# Substitutions in a minibinder against a Neisseria DUF2059 protein

Our target was a DUF2059 domain-containing protein from Neisseria chenwenguii.

Target sequence: MCAAIPGAWAAPASKVSVERLFEVQGFDKLMDDTNKKMPETMMDLPAIQSKLAGVPADKQTAVRKVVTRYLTESLQSMTDKKGRKELRDLSIAATQKVYTQEEVDALTKFYESPTGRSIMAKMPQYLDAIMQPMMAMMQKNMQAFRQQKEPAMNREINRIICGKDVCPNKK

Starting binder: SSWSRIVFALPLAGFVASFSRFAAPEAFDLAEALLERVDEDDDLDDEEKEERRERIRERARELADRYLEIASQAQQGINELAS

The two are predicted to dock like this:
């Protein structure tokens, strides 16, 4: 018949429809399961493994356990009961800003289908497989960039604040 | 010590990256869902269908790129603080 009218297709998704999508996806469980695995995934990063290798060999297992425990507690402190509710509310609002009503409805229908259910069931495996290599690659690239640019940035900021390359005041 | 930056900065970067990487595969699932709806729309002729398909593919690329950029920016900021 006629082409879709842009305004009708661009209508923002309702909060209720996004909540339905999250239920169909099992969003909360997926995020909880991923977050449980995150500390061990981080401990396997090359930079972390290199730092751990500098610990005396007979103490490495104990140090790894302590660091893993504090990583876990740090992550949990960011997502306590109140923080989990706030994160979910932020995620819903962000979804409403990014996706139209038609897009949310299409995703919900897709994830209710057998193919969509199979994809969602495999999402934890995909996230496990990509998380550590992606973070390692980004950390390596940023480390090189920082070494190249941080001194110049600090000089430029210091010249604005105090007129000198190094500001003598701060602790 | 140097372990403090790992413990307190790295979890935030991992959390944001995980969120953004979860959303990027969803953009391609959206494209598949919308392409199916176009294929089944009897009110569109073949030229209109192909024009709509190209817009859907472009939107999926745009959404995926946006989520990857957010993850990259979050990782960059946290790495600067953690080191």
């Amino acid at each position: 018949m006629c082409a879709a009218i842009p305004g009708a297709w661009a209508a923002p998704a309702s909060k209720v429809s996004v909540e339905r999508l999250f239920e169909v996806q099992g969003f909360d469980k997926l995020m909880d399961d991923t977050n449980k695995k995150m500390p061990e995934t981080m401990m396997d990063l090359p930079a972390i493994q290199s730092k751990l290798a500098g610990v005396p060999a007979d103490k490495q297992t104990a140090v790894r356990k302590v660091v893993t425990r504090y990583l876990t507690e740090s992550l949990q402190s960011m997502t306590d009961k109140k923080g989990r509710k706030e994160l979910r509310d932020l995620s819903i609002a962000a979804t409403q800003k990014v996706y139209t009503q038609e897009e949310v409805d299409a995703l919900t229908k897709f994830y209710e289908s057998p193919t969509g259910r199979s994809i969602m069931a495999k999402m934890p495996q995909y996230l496990d497989a990509i998380m550590q290599p992606m973070m390692a690659m980004m950390q390596k690239n940023m480390q090189a960039f920082r070494q190249q640019k941080e001194p110049a940035m600090n000089r430029e900021i210091n010249r604005i604040i105090c007129g000198k390359d190094v500001c003598p005041n701060k602790k | 010590s140097s372990w403090s930056r790992i413990v307190f900065a790295l979890p935030l970067a991992g959390f944001v990256a995980s969120f953004s990487r979860f959303a990027a595969p969803e953009a391609f699932d959206l494209a598949e869902a919308l392409l199916e709806r176009v294929d089944e729309d009897d009110d569109l002729d073949d030229e209109e269908k192909e024009e709509r398909r190209e817009r859907i593919r472009e939107r999926a690329r745009e959404l995926a790129d946006r989520y990857l950029e957010i993850a990259s920016q979050a990782q960059q900021g946290i790495n600067e603080l953690a080191s």

Every structure and change in binding here was computed, not measured.

## 1. A17D and F22K

We begin in the binder's first helix. A17 had no steady contact, while F22 rested against target L30, M120, M123 and L127. With A17D and F22K introduced, predicted affinity fell. The complex could not be modelled reliably, plausibly because lysine's charge suited that greasy patch poorly, though D17 may have contributed.

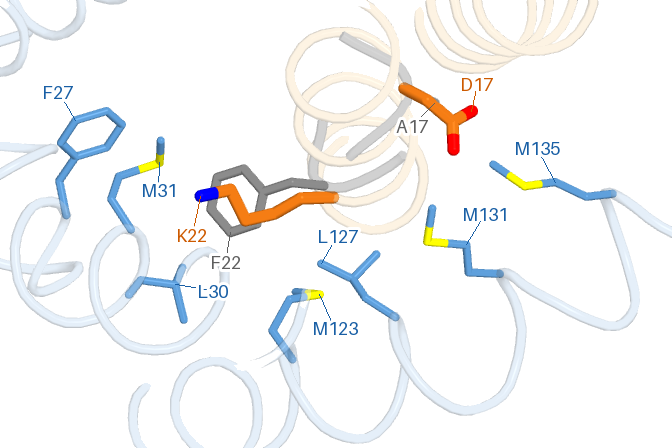
F22K and A17D near target L30, M123 and L127, with old side chains gray, new ones orange and target residues blue. Here and below, any dashes link polar atoms that lie close in one sampled model; a bond that most other predictions lack is treated as absent in the text.

## 2. L10V and L34I

Binder L10 touched target M42, and binder L34 touched target E102 and A106. The predicted effect of L10V and L34I was unfavorable for binding. No dependable arrangement emerged. Both new side chains branch close to the backbone, which may have fitted the helix less well.

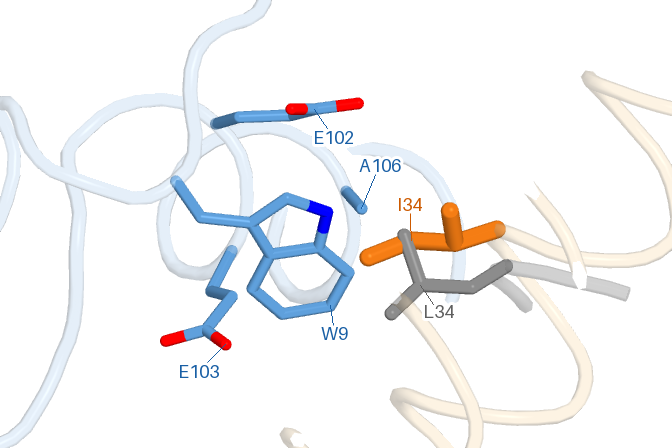
L34I near target E102, E103 and A106.

## 3. F15L and S72F

Binder F15 contacted target N35, T79 and L87, while S72, in the second helix, grazed target M138. Introducing F15L and S72F increased predicted affinity, and we kept both. Leucine traded target L87 for L75 and M78, and phenylalanine settled against M138. Either nonpolar fit could explain the gain.

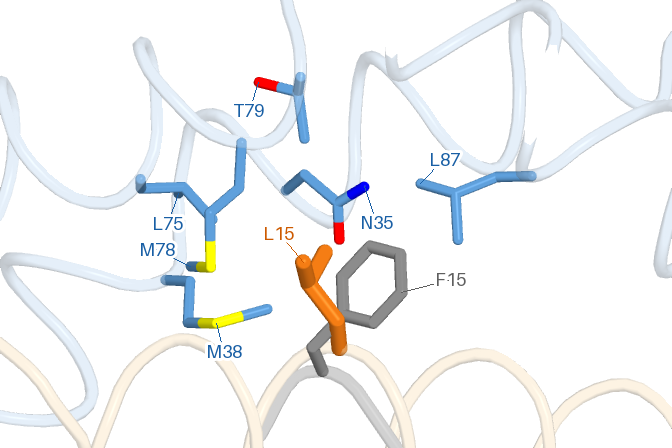
F15L among target N35, L75, M78, T79 and L87.

## 4. L63F and Q75E

Binder L63 lay against target Y99, and binder Q75 against target M135 and M138. With L63F and Q75E introduced, predicted affinity fell sharply. The binder's placement became uncertain. Crowding beside the tyrosine, or a charge between methionines, could have been responsible.

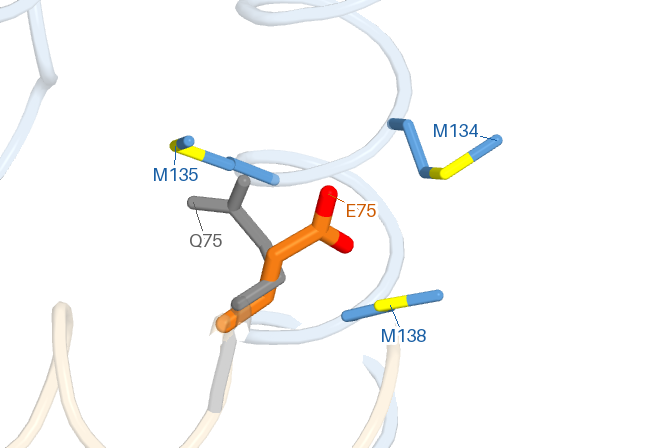
Q75E beside target M134, M135 and M138.

## 5. R37Y and L63Q

Binder R37 touched target A106 and formed a salt bridge with E102, while binder L63 still met target Y99. R37Y and L63Q were predicted to be strongly unfavorable for binding, leaving no reliable complex. Tyrosine cannot form that salt bridge. Both designs replacing L63 had also fared badly, suggesting that leucine mattered, although neither isolated it.

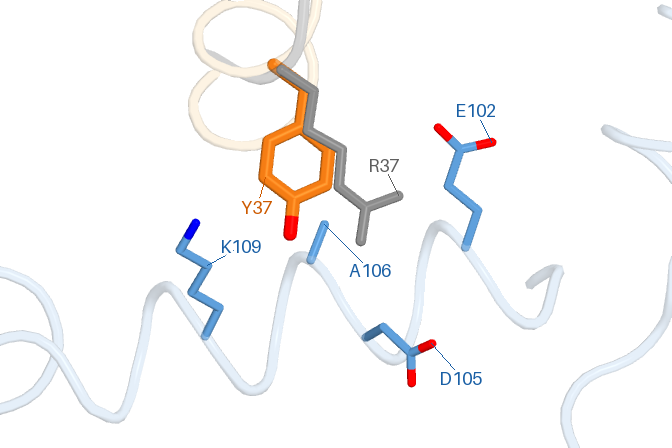
R37Y near target E102, D105 and A106.

## 6. D29H, Y67F and Q75F

Binder D29 touched target F110 and hydrogen-bonded to Y111. Binder Y67 hydrogen-bonded to target Y99, and binder Q75 met target M135 and M138. Introducing D29H, Y67F and Q75F increased predicted affinity, so all three stayed.

Histidine preserved aspartate's contacts, F67 only brushed target Y99, and F75 added target M134. Aromatic rings sit well against methionine, a plausible reason for the gain, but we cannot separate the three contributions.

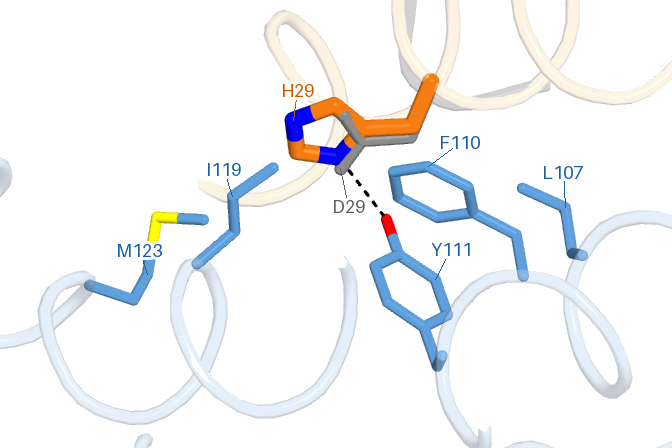
D29H near target F110, Y111 and I119.

## 7. F19M and Q76R

Binder F19 contacted target F27, M31 and L87, and binder Q76 contacted target M142. With F19M and Q76R introduced, predicted affinity held steady, so neither was retained. Methionine kept only target M31, and arginine still met M142. Apparently the ring's extra contacts were dispensable.

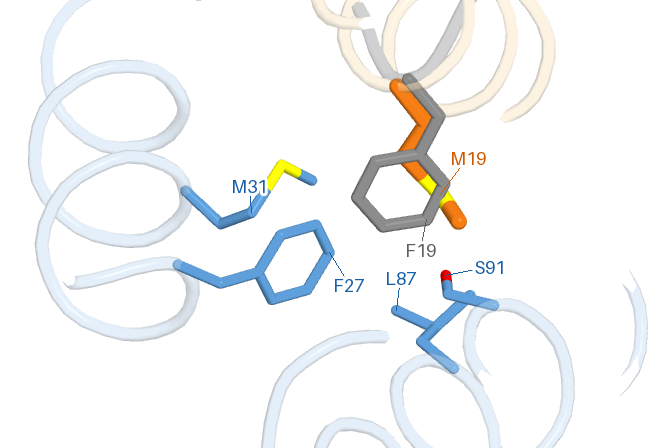
F19M near target F27, M31 and L87.

## 8. P11S, H29A and N79V

Binder P11 nestled among target L71, L75 and M78. Binder H29 met target F110 and Y111, and binder N79 met target Q139. The predicted effect of P11S, H29A and N79V was strongly unfavorable. The complex was too uncertain to interpret, but serine would bring polarity to an oily site, and alanine could not maintain the hydrogen bond to target Y111.

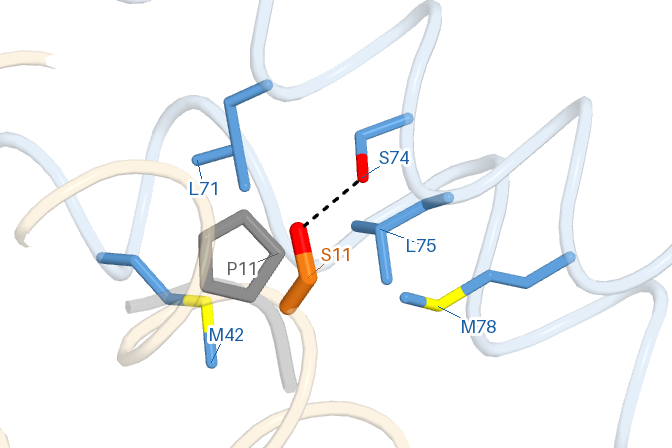
P11S among target L71, L75 and M78.

## 9. S18R and R21L

Binder S18 only skimmed target M31, T34, N35, M38 and M131, while binder R21 leaned on target L127 and M131. Introducing S18R and R21L increased predicted affinity, giving us a new best design so far.

R18 lay along target L127 and M131, hydrogen-bonded to T34 and formed a salt bridge with D128. L21 made only light contacts. Arginine's long stem and charged tip probably found better partners from position 18.

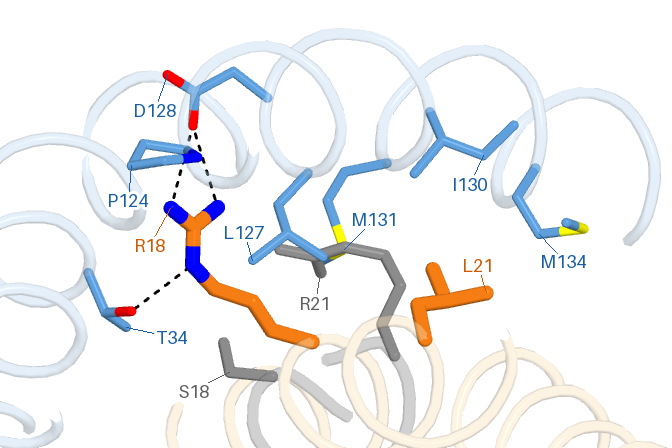
S18R and R21L near target T34, L127, D128 and M131.

## 10. E32V and N79I

Binder E32 grazed target F110, and binder N79 touched target Q139. With E32V and N79I introduced, predicted affinity rose, and both were carried forward. Valine's contact remained light, whereas isoleucine added target M135, M138 and M142. Covering those methionines may have helped, as may removing a charge beside target F110.

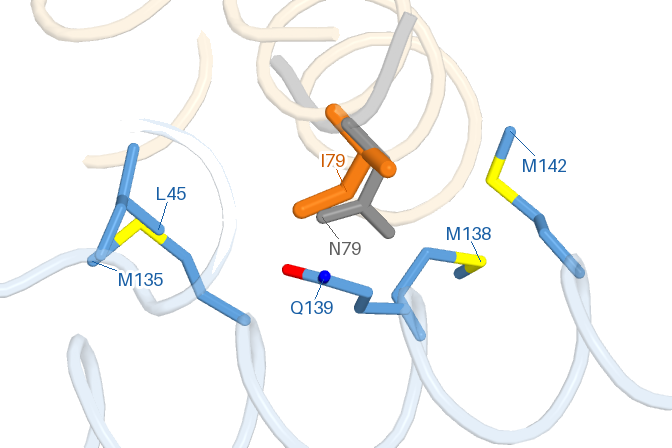
N79I among target M135, M138, Q139 and M142.

## 11. F8T and F72V

Binder F8 brushed target S74, and binder F72 rested on target M134 and M138. F8T and F72V were predicted to be neutral for binding and were set aside. Threonine stayed marginal, while valine kept only target M138. Neither ring seemed essential.

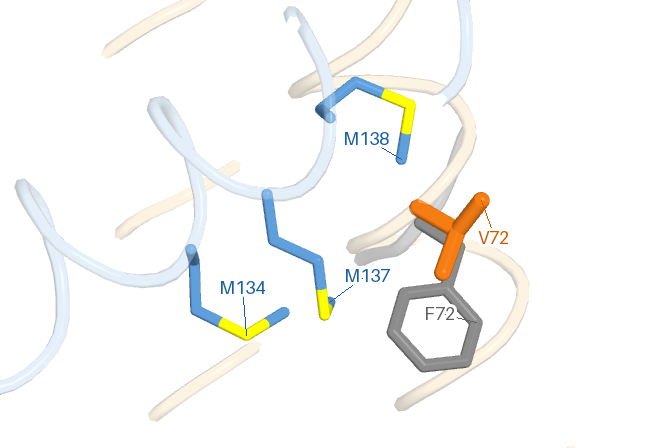
F72V near target M134, M137 and M138.

## 12. V32Y and F72I

Binder V32 lightly touched target F110, while binder F72 again met target M134 and M138. Introducing V32Y and F72I left predicted affinity essentially unchanged, so we kept neither. Tyrosine engaged target F110 more fully, but isoleucine only skimmed M138. The effects may have cancelled, or both positions may simply have been tolerant.

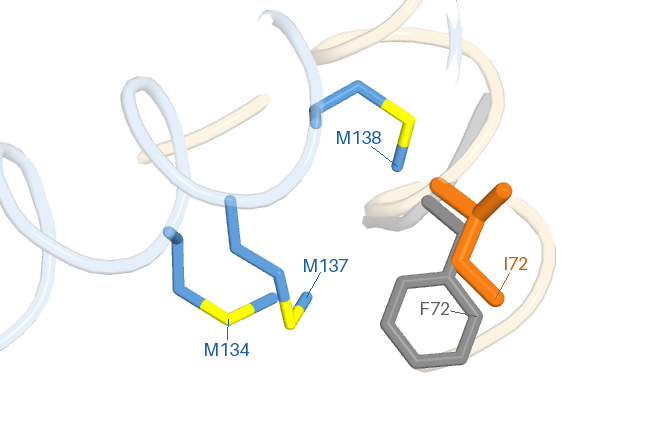
F72I near target M134, M137 and M138.

## 13. F19G and P25A

By now, binder F19 contacted only target M31, and binder P25 touched target Y126. With F19G and P25A introduced, predicted affinity rose, and we adopted both. Glycine made no steady contact, and alanine shifted to target M123. The contacts do not explain the gain. Removing a proline may have relaxed the helix.

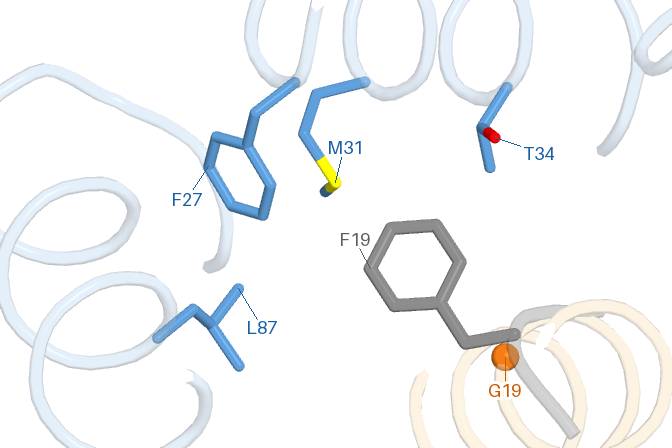
F19G near target F27, M31 and L87.

## 14. L12I and Q76M

Binder L12 touched target M78, and binder Q76 touched target M138 and M142. The predicted effect of L12I and Q76M was neutral, and the best design so far stood. Isoleucine kept its partner, but binder positions 76, 79 and 80 all lost target M142. Extra hydrophobicity at 76 apparently offered little.

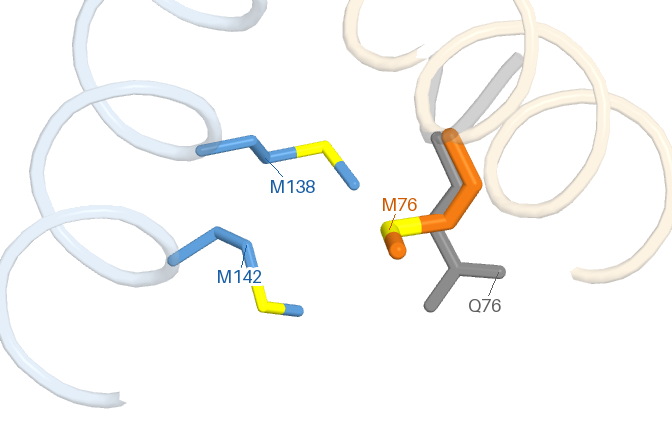
Q76M beside target M138 and M142.

## 15. L21Y and A27L

Binder L21 brushed target L127, I130 and M131, and binder A27 brushed target Y99. Introducing L21Y and A27L greatly decreased predicted affinity, so both were dropped.

Tyrosine pressed against target Y126, I130 and M134, and leucine against Y99. Yet binder L15, A25 and V32 lost target M78, M123 and F110, respectively. The added bulk may have pushed the helix out of position.

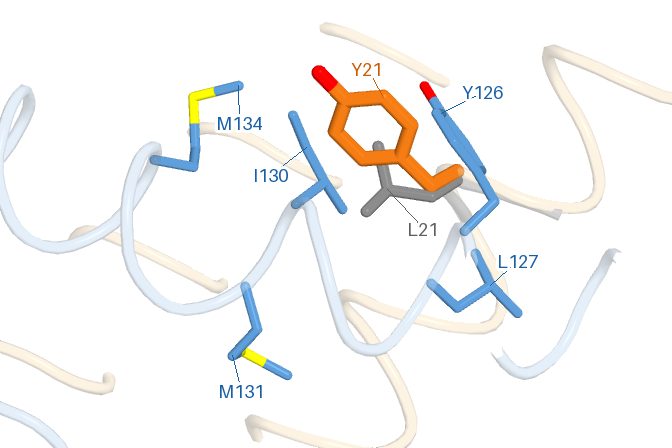
L21Y near target Y126, I130 and M134.

## 16. R55E and I79T

Binder R55 grazed target I5 and P6, while binder I79 contacted target M135, M138, Q139 and M142. With R55E and I79T introduced, predicted affinity held steady, and neither was kept. Glutamate made no steady contact, and threonine retained only target Q139. Isoleucine's methionine contacts may therefore have mattered less than design 10 suggested.

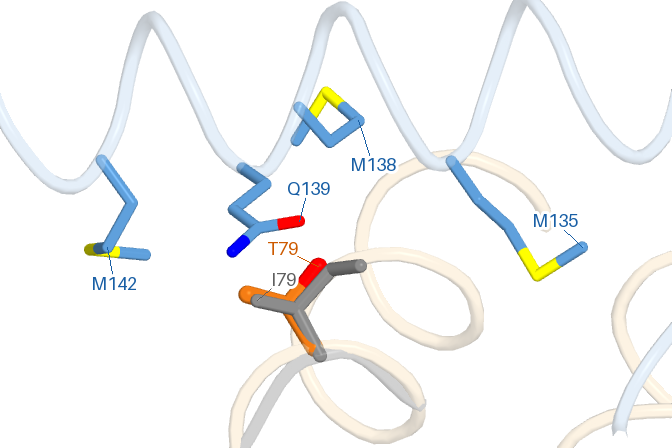
I79T near target M135, M138, Q139 and M142.

## What the target wants

The best overall was design 13, with a confidently modelled interface and far better predicted binding than the start. It carried F15L, S18R, F19G, R21L, P25A, D29H, E32V, Y67F, S72F, Q75F and N79I.

Final binder: SSWSRIVFALPLAGLVARGSLFAAAEAFHLAVALLERVDEDDDLDDEEKEERRERIRERARELADRFLEIAFQAFQGIIELAS

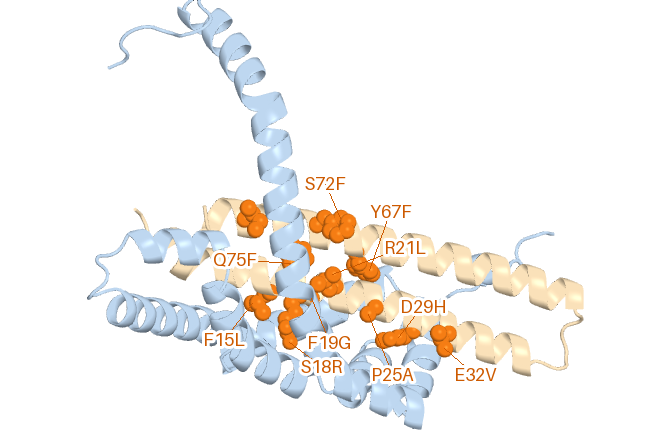
The whole final complex, with the target pale blue, the binder pale orange and side chains that differ from the start as orange spheres.

So what did the predictions favor? Remember that substitutions always came in groups, so individual roles are inferred. Mostly, they favored nonpolar side chains against the target's methionines and leucines: binder L10 at target M42, P11 and L15 around L75 and M78, F22 at L30 and M120, and F75 among M131, M134, M135 and M138. Binder L63 belonged against target Y99. Binder W3, never varied, also sat against target L52, V63 and V67.

Polar side chains were favored where they had partners: binder R18 with target T34 and D128, and binder H29 with target Y111. Binder E26 and R59, also never varied, paired with target Q25 and E103, respectively.

Binder positions 19, 32, 72, 76 and 79 appeared forgiving. The predictions argued against charge at 22 or 75, replacing L63, trimming 11 and 29 together, and enlarging 21 and 27 together. Extra contacts alone did not guarantee stronger predicted binding.